The antibody Fv described here covered a largely acidic surface of a bacterial MarR family transcriptional regulator, made up of helices, their adjoining loops and a short stretch of strand. All structures, and all gains, losses and neutral effects, were computed rather than measured.

Target sequence: MKVIKAVVEDKTLSPAEKVLFAILYCRKEGNECTLSVQELVHYLGVELEAMQESLKNLEQEGFIKFKEDCDITDASSFLSCAVLGEDLKHQEPDVPRP

Starting Fv: VH: QVQLVQSGAEVKKPGSSVKVSCKASGGLFIVRRYSWVRQAPGQGLEWMGWILPTHGTTNYAQKFQGRVIITADESSNTAYMELNSLKSEDTAVYYCAKGESFRDPDDPGSYAPVILIWGQGTMVTVSS VL: DIVLTQTPLSLPVSLGDQASISCRSSQSLLNSKGNTNLHWYLQKPGQSPKLLIYKVSDRFSGVPDRFSGSGSGTDFTLKISRVEAEDLGVYFCSQTGYDWPATFGAGTKLELK

A model of the two together, with the target as the first chain:
């Protein structure tokens, strides 16, 4: 998987961010993923705040894109995002506006 | 590793437009922010804006809002900056630059965005 | 908009001297998460800027330990303990916020007397 290899080899992503991306990549359907925040916290054994910051970093750097219904505020929330996939055309840039 | 190679120098007349290219090699082009920063002769650095190619979103410095258009073409791993309605004050070296974020692996709140990798610069001269 | 003011604008030195460059921000750079995203760049003649220091005091890979950064809030300092010929050029401070924009100081030219 060219995308997963590039993520694993990325020198500025944290180990947690790499693992988190891999989970999202494996659990995505098409280029989209919806997962409970509680499930992610439980599965990875990390603090909620650390998970939130890792997700925000992945989104800020363009590895995922939060959807409009995405909510990562607390454990009862659901992460909803597009995940960088092998077909990058599904994540085409927005038309720039003045 | 990651390299940014920009298009060649340009001489333009006032009122015209310029479009500078920045081709990336190495790494994933589509992720992370590409900024454009200019430097007038003998002057400091001035940030113009960025694009996040994966999201297709842009952010422009207020000074350039309405005159600058930053785009990306993922098929060619190339970012572009177009500056319209050129004036002599726009004479500068224009840099593209790729951002990174550094963090302490033990501190999830230690995120530090930084402009890390710079292209070689493109001189744009605006004269009549 | 955050304005960064560097002093001095020109700093003539002899090789071996200690050099000190100041960067003052128009507002505190301490963000709500306790981080300060103030960085230092060196631009040598005819070259693109290169990162030296990030987050006030962290040396980027390959940067010699004669470079040190310090400061907090609105006042920041870059020090060079013993200036060498390869240290000559223009030094810029820069800040980055979560939403960008990045801003830069006007630069300090480190040059031989």

The prefixes H: and L: mark the antibody's heavy and light chains, each numbered sequentially; unprefixed residues belong to the target. Each mutant was built on and compared with the template, the best design up to that point.

## Mutant 1: H:L28P, H:R32D

In CDR-H1, H:L28 rested against A6. H:R32 formed salt bridges with D10 and E61, hydrogen-bonded to T12 and the E61 backbone, and contacted F63. The mutant was strongly disfavored by the calculation, and no reliable complex emerged. Placing a carboxylate between acidic residues was a likely cause, although proline may also have distorted the loop.

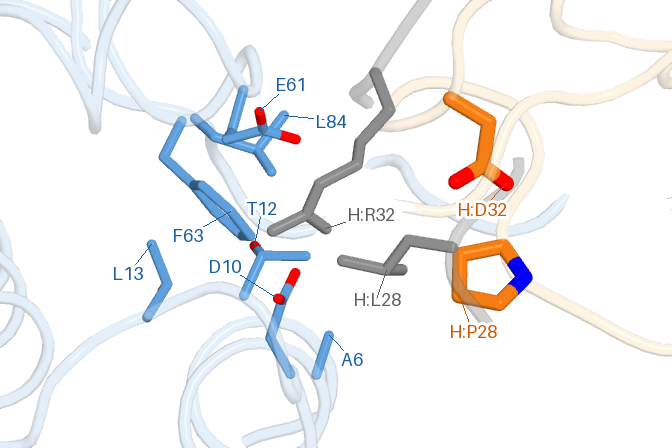
H:R32D and H:L28P near target A6, D10, T12 and E61, with old side chains gray, new ones orange and target residues blue. Dashes in these pictures mark polar contacts in a single prediction; the description keeps to bonds found in a majority of the models.

## Mutant 2: H:P53L

H:P53, in CDR-H2, had no persistent contact with the target. Leucine underperformed by a wide margin in silico, leaving the binding mode uncertain. Contacts did not explain this; proline's rigid ring may have shaped the loop for its neighbors.

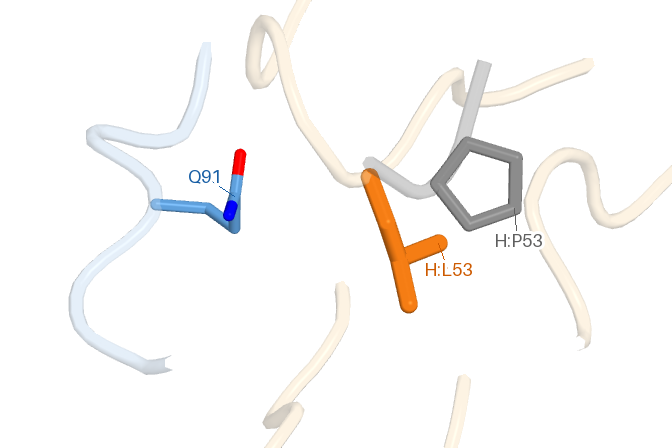
H:P53L with target Q91.

## Mutant 3: H:Y111R, L:G97L, L:Y98N

H:Y111 of CDR-H3 lay against Q60 and hydrogen-bonded to E61. In CDR-L3, L:G97 made no steady contact and L:Y98 only grazed Q60. The modelled interaction got stronger, and all three swaps entered the template. H:R111 kept the Q60 contact and formed a salt bridge with E61, while neither new light-chain residue engaged the target. H:S101 gained a hydrogen bond to E61, and L:K33 lost its salt bridge with E53. The new charge pair was a plausible contributor, though this mutant did not isolate it.

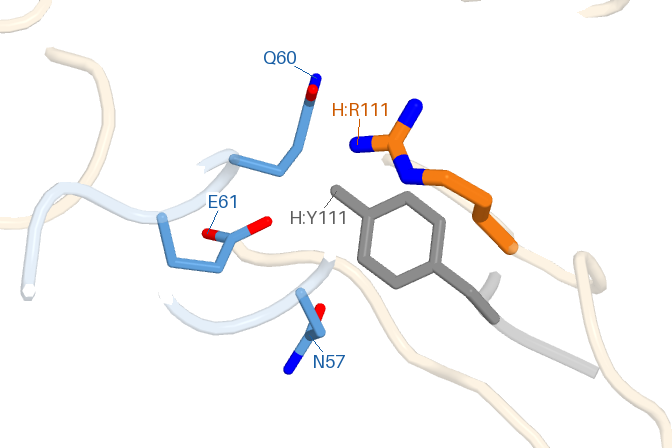
H:Y111R with target N57, Q60 and E61.

## Mutant 4: H:T54Q, H:S101N, H:P108H

H:T54 in CDR-H2 sat against G62 and hydrogen-bonded to its backbone. In CDR-H3, H:S101 hydrogen-bonded to E61 and H:P108 touched E53. Together the swaps were predicted to weaken binding greatly, and the Fv could not be placed with confidence. Each added bulk at a contact, so crowding was possible, but no single swap could be blamed.

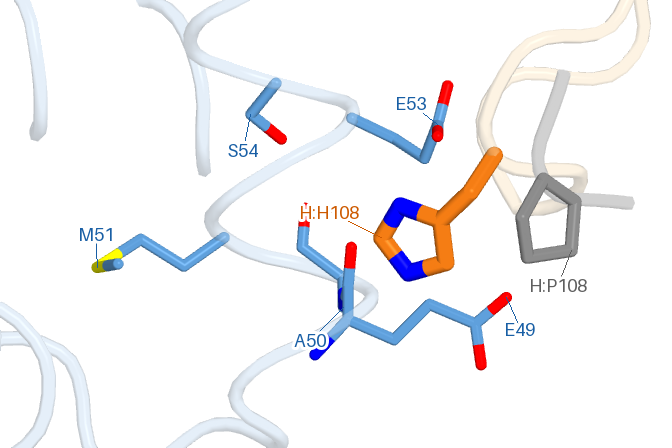
H:P108H near target A50 and E53, with the mutant superposed on the earlier design's pose.

## Mutant 5: H:V31M

H:V31 of CDR-H1 made a nonpolar contact with F63. With methionine, the modelled interaction became much weaker, and no dependable pose was found. As both residues are hydrophobic, shape was the probable issue: the longer chain may not have fitted where compact valine did.

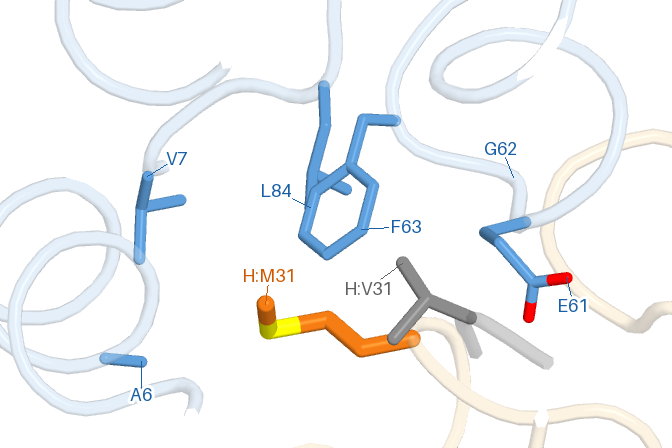
H:V31M with target G62, F63 and L84.

## Mutant 6: H:T54S

H:T54 both leaned on G62 and hydrogen-bonded to its backbone. Serine outperformed it substantially in silico and was carried forward. H:S54 preserved the hydrogen bond but gave up the packing contact. Glycine leaves the target backbone exposed to close approach, and removing threonine's methyl group may have let the hydroxyl settle there with less strain.

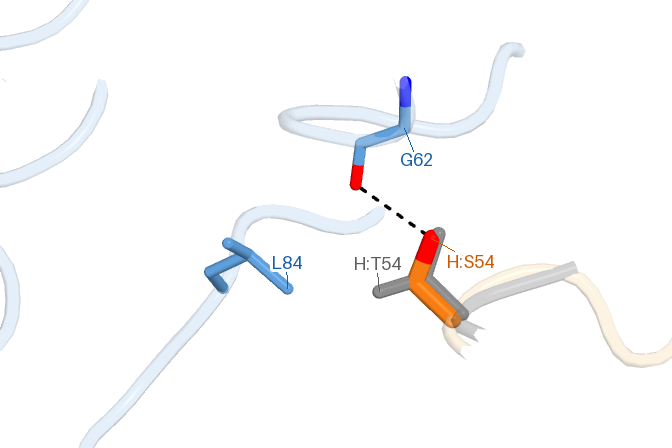
H:T54S with target G62 and L84.

## Mutant 7: H:I30A, H:V31G, H:R32K

In CDR-H1, H:I30 contacted L84, H:V31 contacted F63, and H:R32 bridged D10 and E61. The calculation strongly disfavored this combination. H:K32 reproduced the arginine's contacts, but H:A30 and H:G31 only brushed the target. H:E100 lost its hydrogen bond to T12, and H:H55 exchanged packing against E59 for a hydrogen bond. Loss of hydrophobic cover over F63 and L84 seemed the likeliest explanation, though lysine was not tested alone.

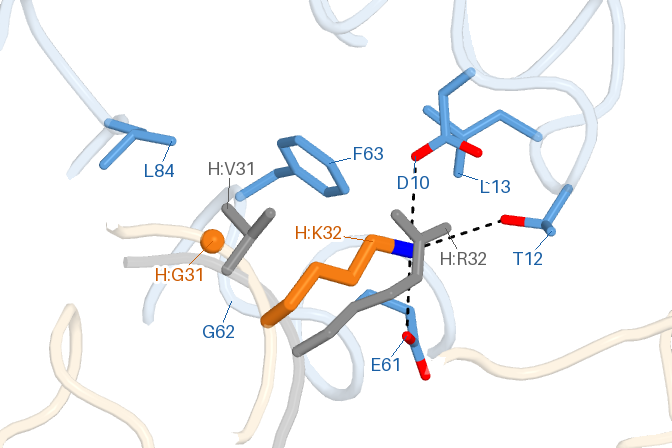
H:R32K and H:V31G with target D10, E61, F63 and L84.

## Mutant 8: H:H55K, H:R103N

H:H55 of CDR-H2 nestled against E59, G62 and K65, with hydrogen bonds to I64 and K65. H:R103 of CDR-H3 formed a salt bridge with E17 and hydrogen-bonded to N57. The pair was predicted to weaken binding sharply, and the model gave no trustworthy pose. Short, neutral asparagine could not supply the salt bridge, and lysine may have suited the neighborhood of K65 poorly.

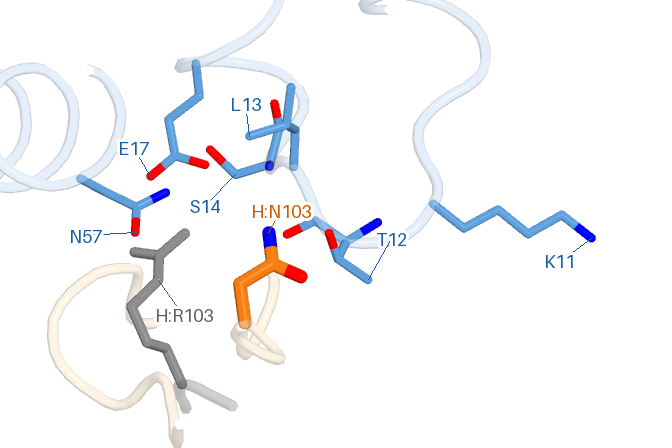
H:R103N with target T12, E17 and N57.

## Mutant 9: H:R33Y, H:S54L, H:E100T

H:R33 in CDR-H1 and H:S54 hydrogen-bonded to the backbones of Q60 and G62, respectively. H:E100 in CDR-H3 hydrogen-bonded to T12, despite lying near the like charges of D10 and E61. This mutant underperformed badly in silico, with no well-defined complex. Any relief of repulsion was apparently outweighed, perhaps because leucine brought bulk and no hydroxyl to G62.

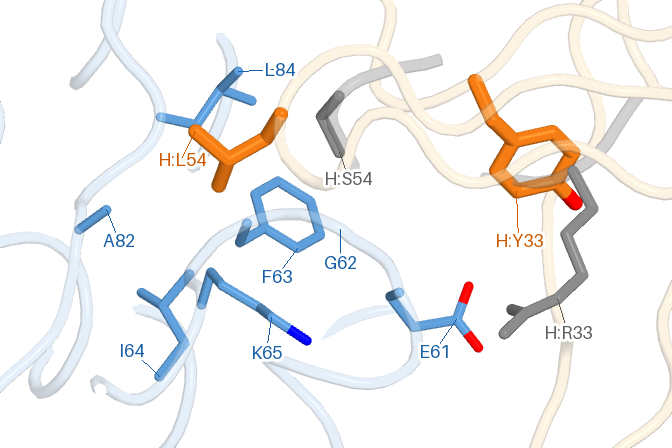
H:S54L and H:R33Y with target E61, G62, F63 and L84.

## Mutant 10: H:P108D

H:P108 made only a glancing contact with E53. Aspartate was disfavored by the calculation and had no steady target partner. Added negative charge near an acidic helix, or a more flexible CDR-H3, might have been responsible, but the contacts did not settle this.

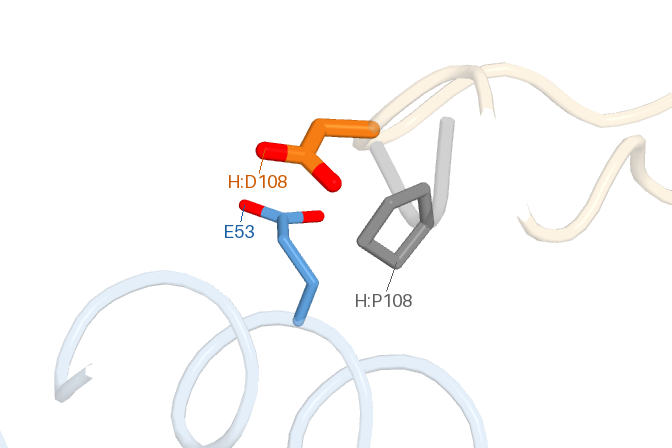
H:P108D with target E53.

## Mutant 11: H:R33Y, H:F102T, H:G109K

H:R33 hydrogen-bonded to the Q60 backbone; in CDR-H3, H:F102 lay against T12 and H:G109 skimmed E53. The modelled interaction got far weaker. H:Y33 kept the hydrogen bond and added packing with Q60, but H:T102 and H:K109 found no lasting partners. The pose shifted, and packing loosened at T12, N57 and G62. Preserving a local bond apparently could not compensate for the poorer overall fit.

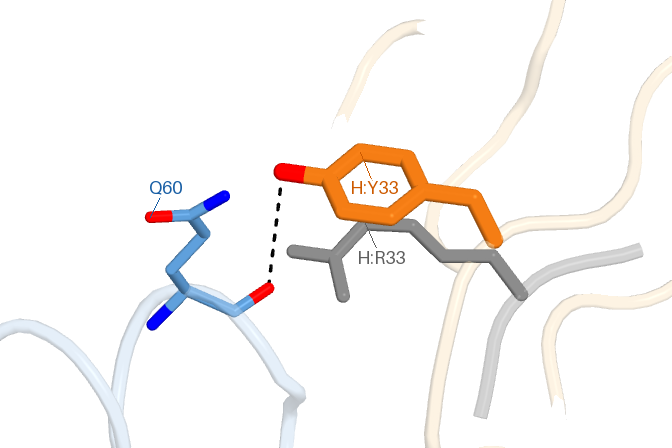
H:R33Y with target Q60, the old binder overlaid on the new pose.

## Mutant 12: H:L28R, H:F102L, H:G109E

H:L28 contacted A6, H:F102 covered T12, and H:G109 just reached E53. These swaps were predicted to weaken binding considerably. H:R28 gained a salt bridge with D10 and a contact with L88, whereas H:L102 hardly met T12 and H:E109 made no stable contact. As the pose shifted, H:L52, H:S54 and H:H55 all lost their hold on G62, which probably cost more than the new salt bridge returned.

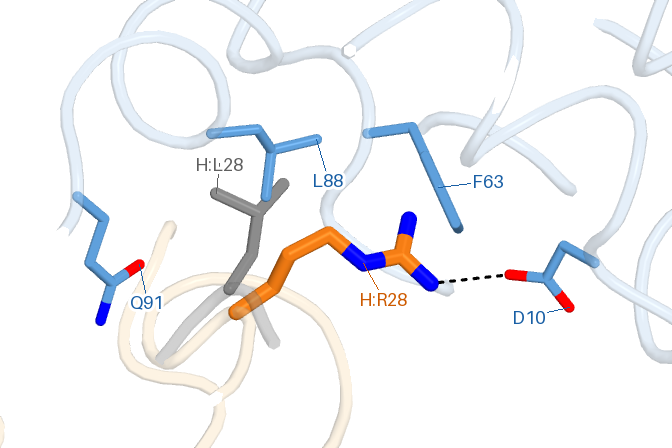
H:L28R with target D10 and L88, the old binder overlaid on the new pose.

## Mutant 13: H:G109Q

H:G109 had only marginal contact with E53. Glutamine left predicted binding essentially unchanged, and the template kept glycine. H:Q109 did lie against E53, suggesting that this edge of the interface had room for a side chain but offered little reward.

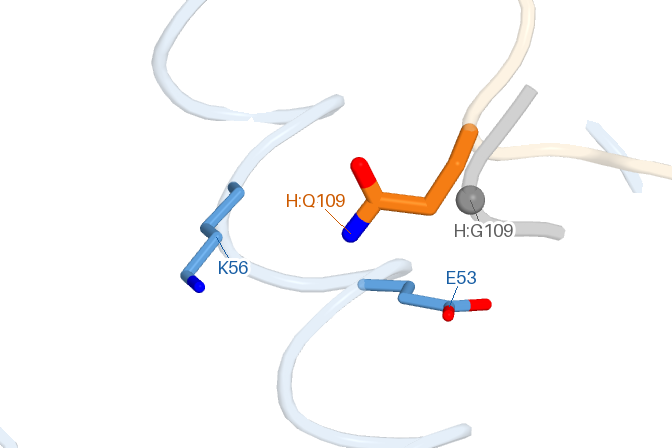
H:G109Q with target E53 and K56.

## Mutant 14: H:R33V, H:S54D, H:S101V

H:R33, H:S54 and H:S101 hydrogen-bonded to Q60, G62 and E61, respectively. Replacing them was heavily disfavored by the calculation. The Fv adopted a different pose, in which H:V33 scarcely touched Q60, H:D54 was disengaged and H:V101 rested on Q60 and E61. None of the new side chains would normally donate a hydrogen bond, a likely handicap against this oxygen-rich turn.

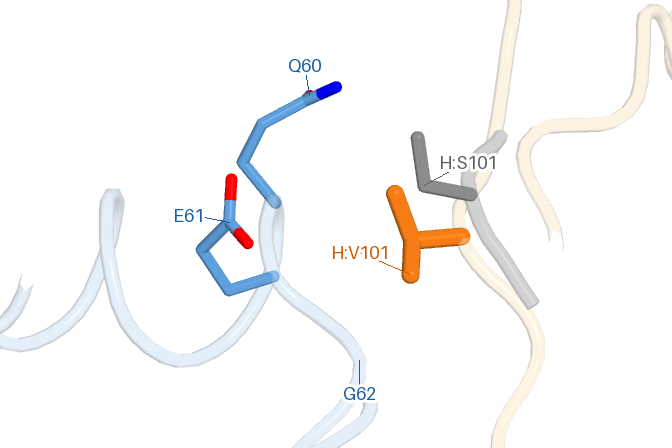
H:S101V with target Q60, E61 and G62, the old binder overlaid on the new pose.

## Mutant 15: H:R33S

H:R33 reached the Q60 backbone through a hydrogen bond. Serine alone made the modelled interaction much weaker. H:S33 had no steady contact, and a new hydrogen bond from H:R111 to Q60 did not make up for it. Arginine's reach, and perhaps its positive charge, appeared to matter here.

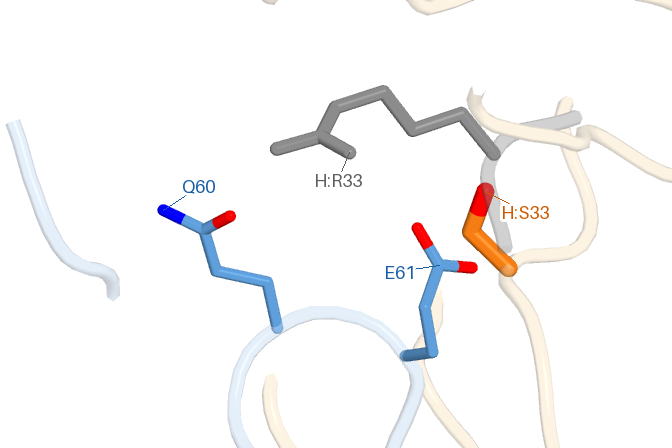
H:R33S with target Q60 and E61.

## Mutant 16: H:R111Y

H:R111 lay along Q60 and formed a salt bridge with E61. Restoring the starting tyrosine underperformed in silico. H:Y111 still contacted Q60 and hydrogen-bonded to both Q60 and E61. This isolated reversal suggested that a charged partner suited E61 better than a neutral one, and that arginine had contributed to the gain in mutant 3.

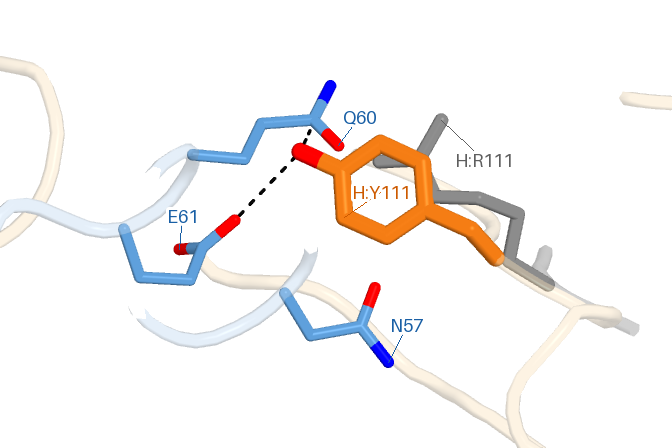
H:R111Y with target N57, Q60 and E61.

## Mutant 17: H:S54R, H:R111Y

H:S54 hydrogen-bonded to the G62 backbone, and H:R111 paired with E61. The double swap was predicted to weaken binding severely, and no credible pose resulted. Since H:R111Y alone had done less harm, H:S54R seemed to account for the extra loss. Arginine was probably too large for this position, however acidic the wider surface.

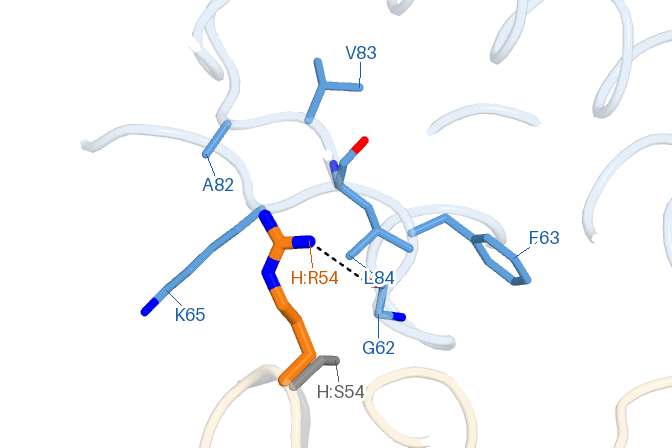
H:S54R with target G62, F63, K65 and L84.

## Mutant 18: H:I30M, H:P108D

H:I30 sat against L84, while H:P108 lightly touched E53. The calculation favored this mutant, and both swaps were kept. H:M30 maintained the L84 contact, and H:D108 again had no steady partner. Because H:P108D alone had been disfavored, the gain pointed to methionine, at least in this background. Its flexible chain may have fitted L84 better, although the contacts showed no clear difference.

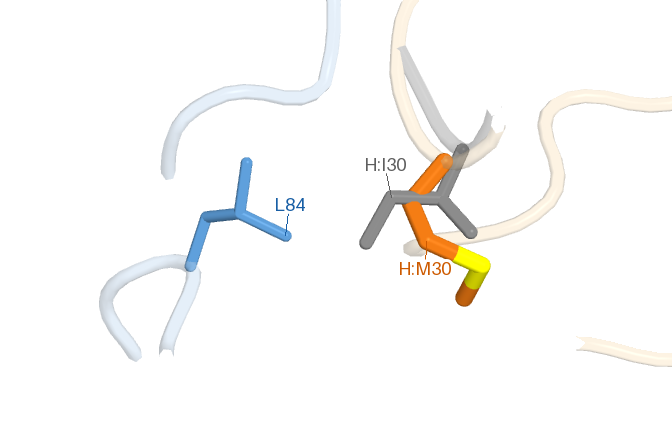
H:I30M with target L84.

## What the predictions favor against this target

Mutant 18 was the best design overall and far outperformed the starting Fv in silico, with a confidently modelled interface. It carried H:I30M, H:T54S, H:P108D, H:Y111R, L:G97L and L:Y98N.

Final Fv: VH: QVQLVQSGAEVKKPGSSVKVSCKASGGLFMVRRYSWVRQAPGQGLEWMGWILPSHGTTNYAQKFQGRVIITADESSNTAYMELNSLKSEDTAVYYCAKGESFRDPDDDGSRAPVILIWGQGTMVTVSS VL: DIVLTQTPLSLPVSLGDQASISCRSSQSLLNSKGNTNLHWYLQKPGQSPKLLIYKVSDRFSGVPDRFSGSGSGTDFTLKISRVEAEDLGVYFCSQTLNDWPATFGAGTKLELK

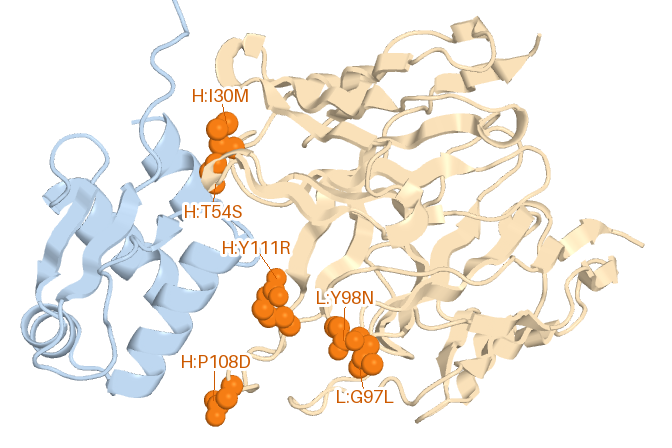
The final complex, with the target pale blue, the binder pale orange and side chains that differ from the start as orange spheres.

The heavy chain carried the interface, centered on the target segment from E59 to K65. The predictions favored long, positively charged side chains at H:R32 for D10 and E61, H:R111 for E61, and H:R33 for the Q60 backbone. H:R103 paired with E17, though it and H:R32 were only changed alongside other residues.

Beside G62, the calculation preferred a small hydroxyl at H:S54, flanked by H:L52 and H:H55 and apparently supported by H:P53. The nonpolar patch was best served by compact H:V31 on F63 and flexible H:M30 on L84, with H:L28 covering V3 and A6. The support for H:D108 and the light-chain swaps was only that they accompanied gains.

The changes to avoid, on these predictions, were extra bulk at H:V31 or H:S54, replacement of H:P53 with leucine, shortening of H:R33, and combinations that stripped away hydrophobic cover or put acid against acid. New contacts offered little when they lay at the rim or came with a displaced grip on G62.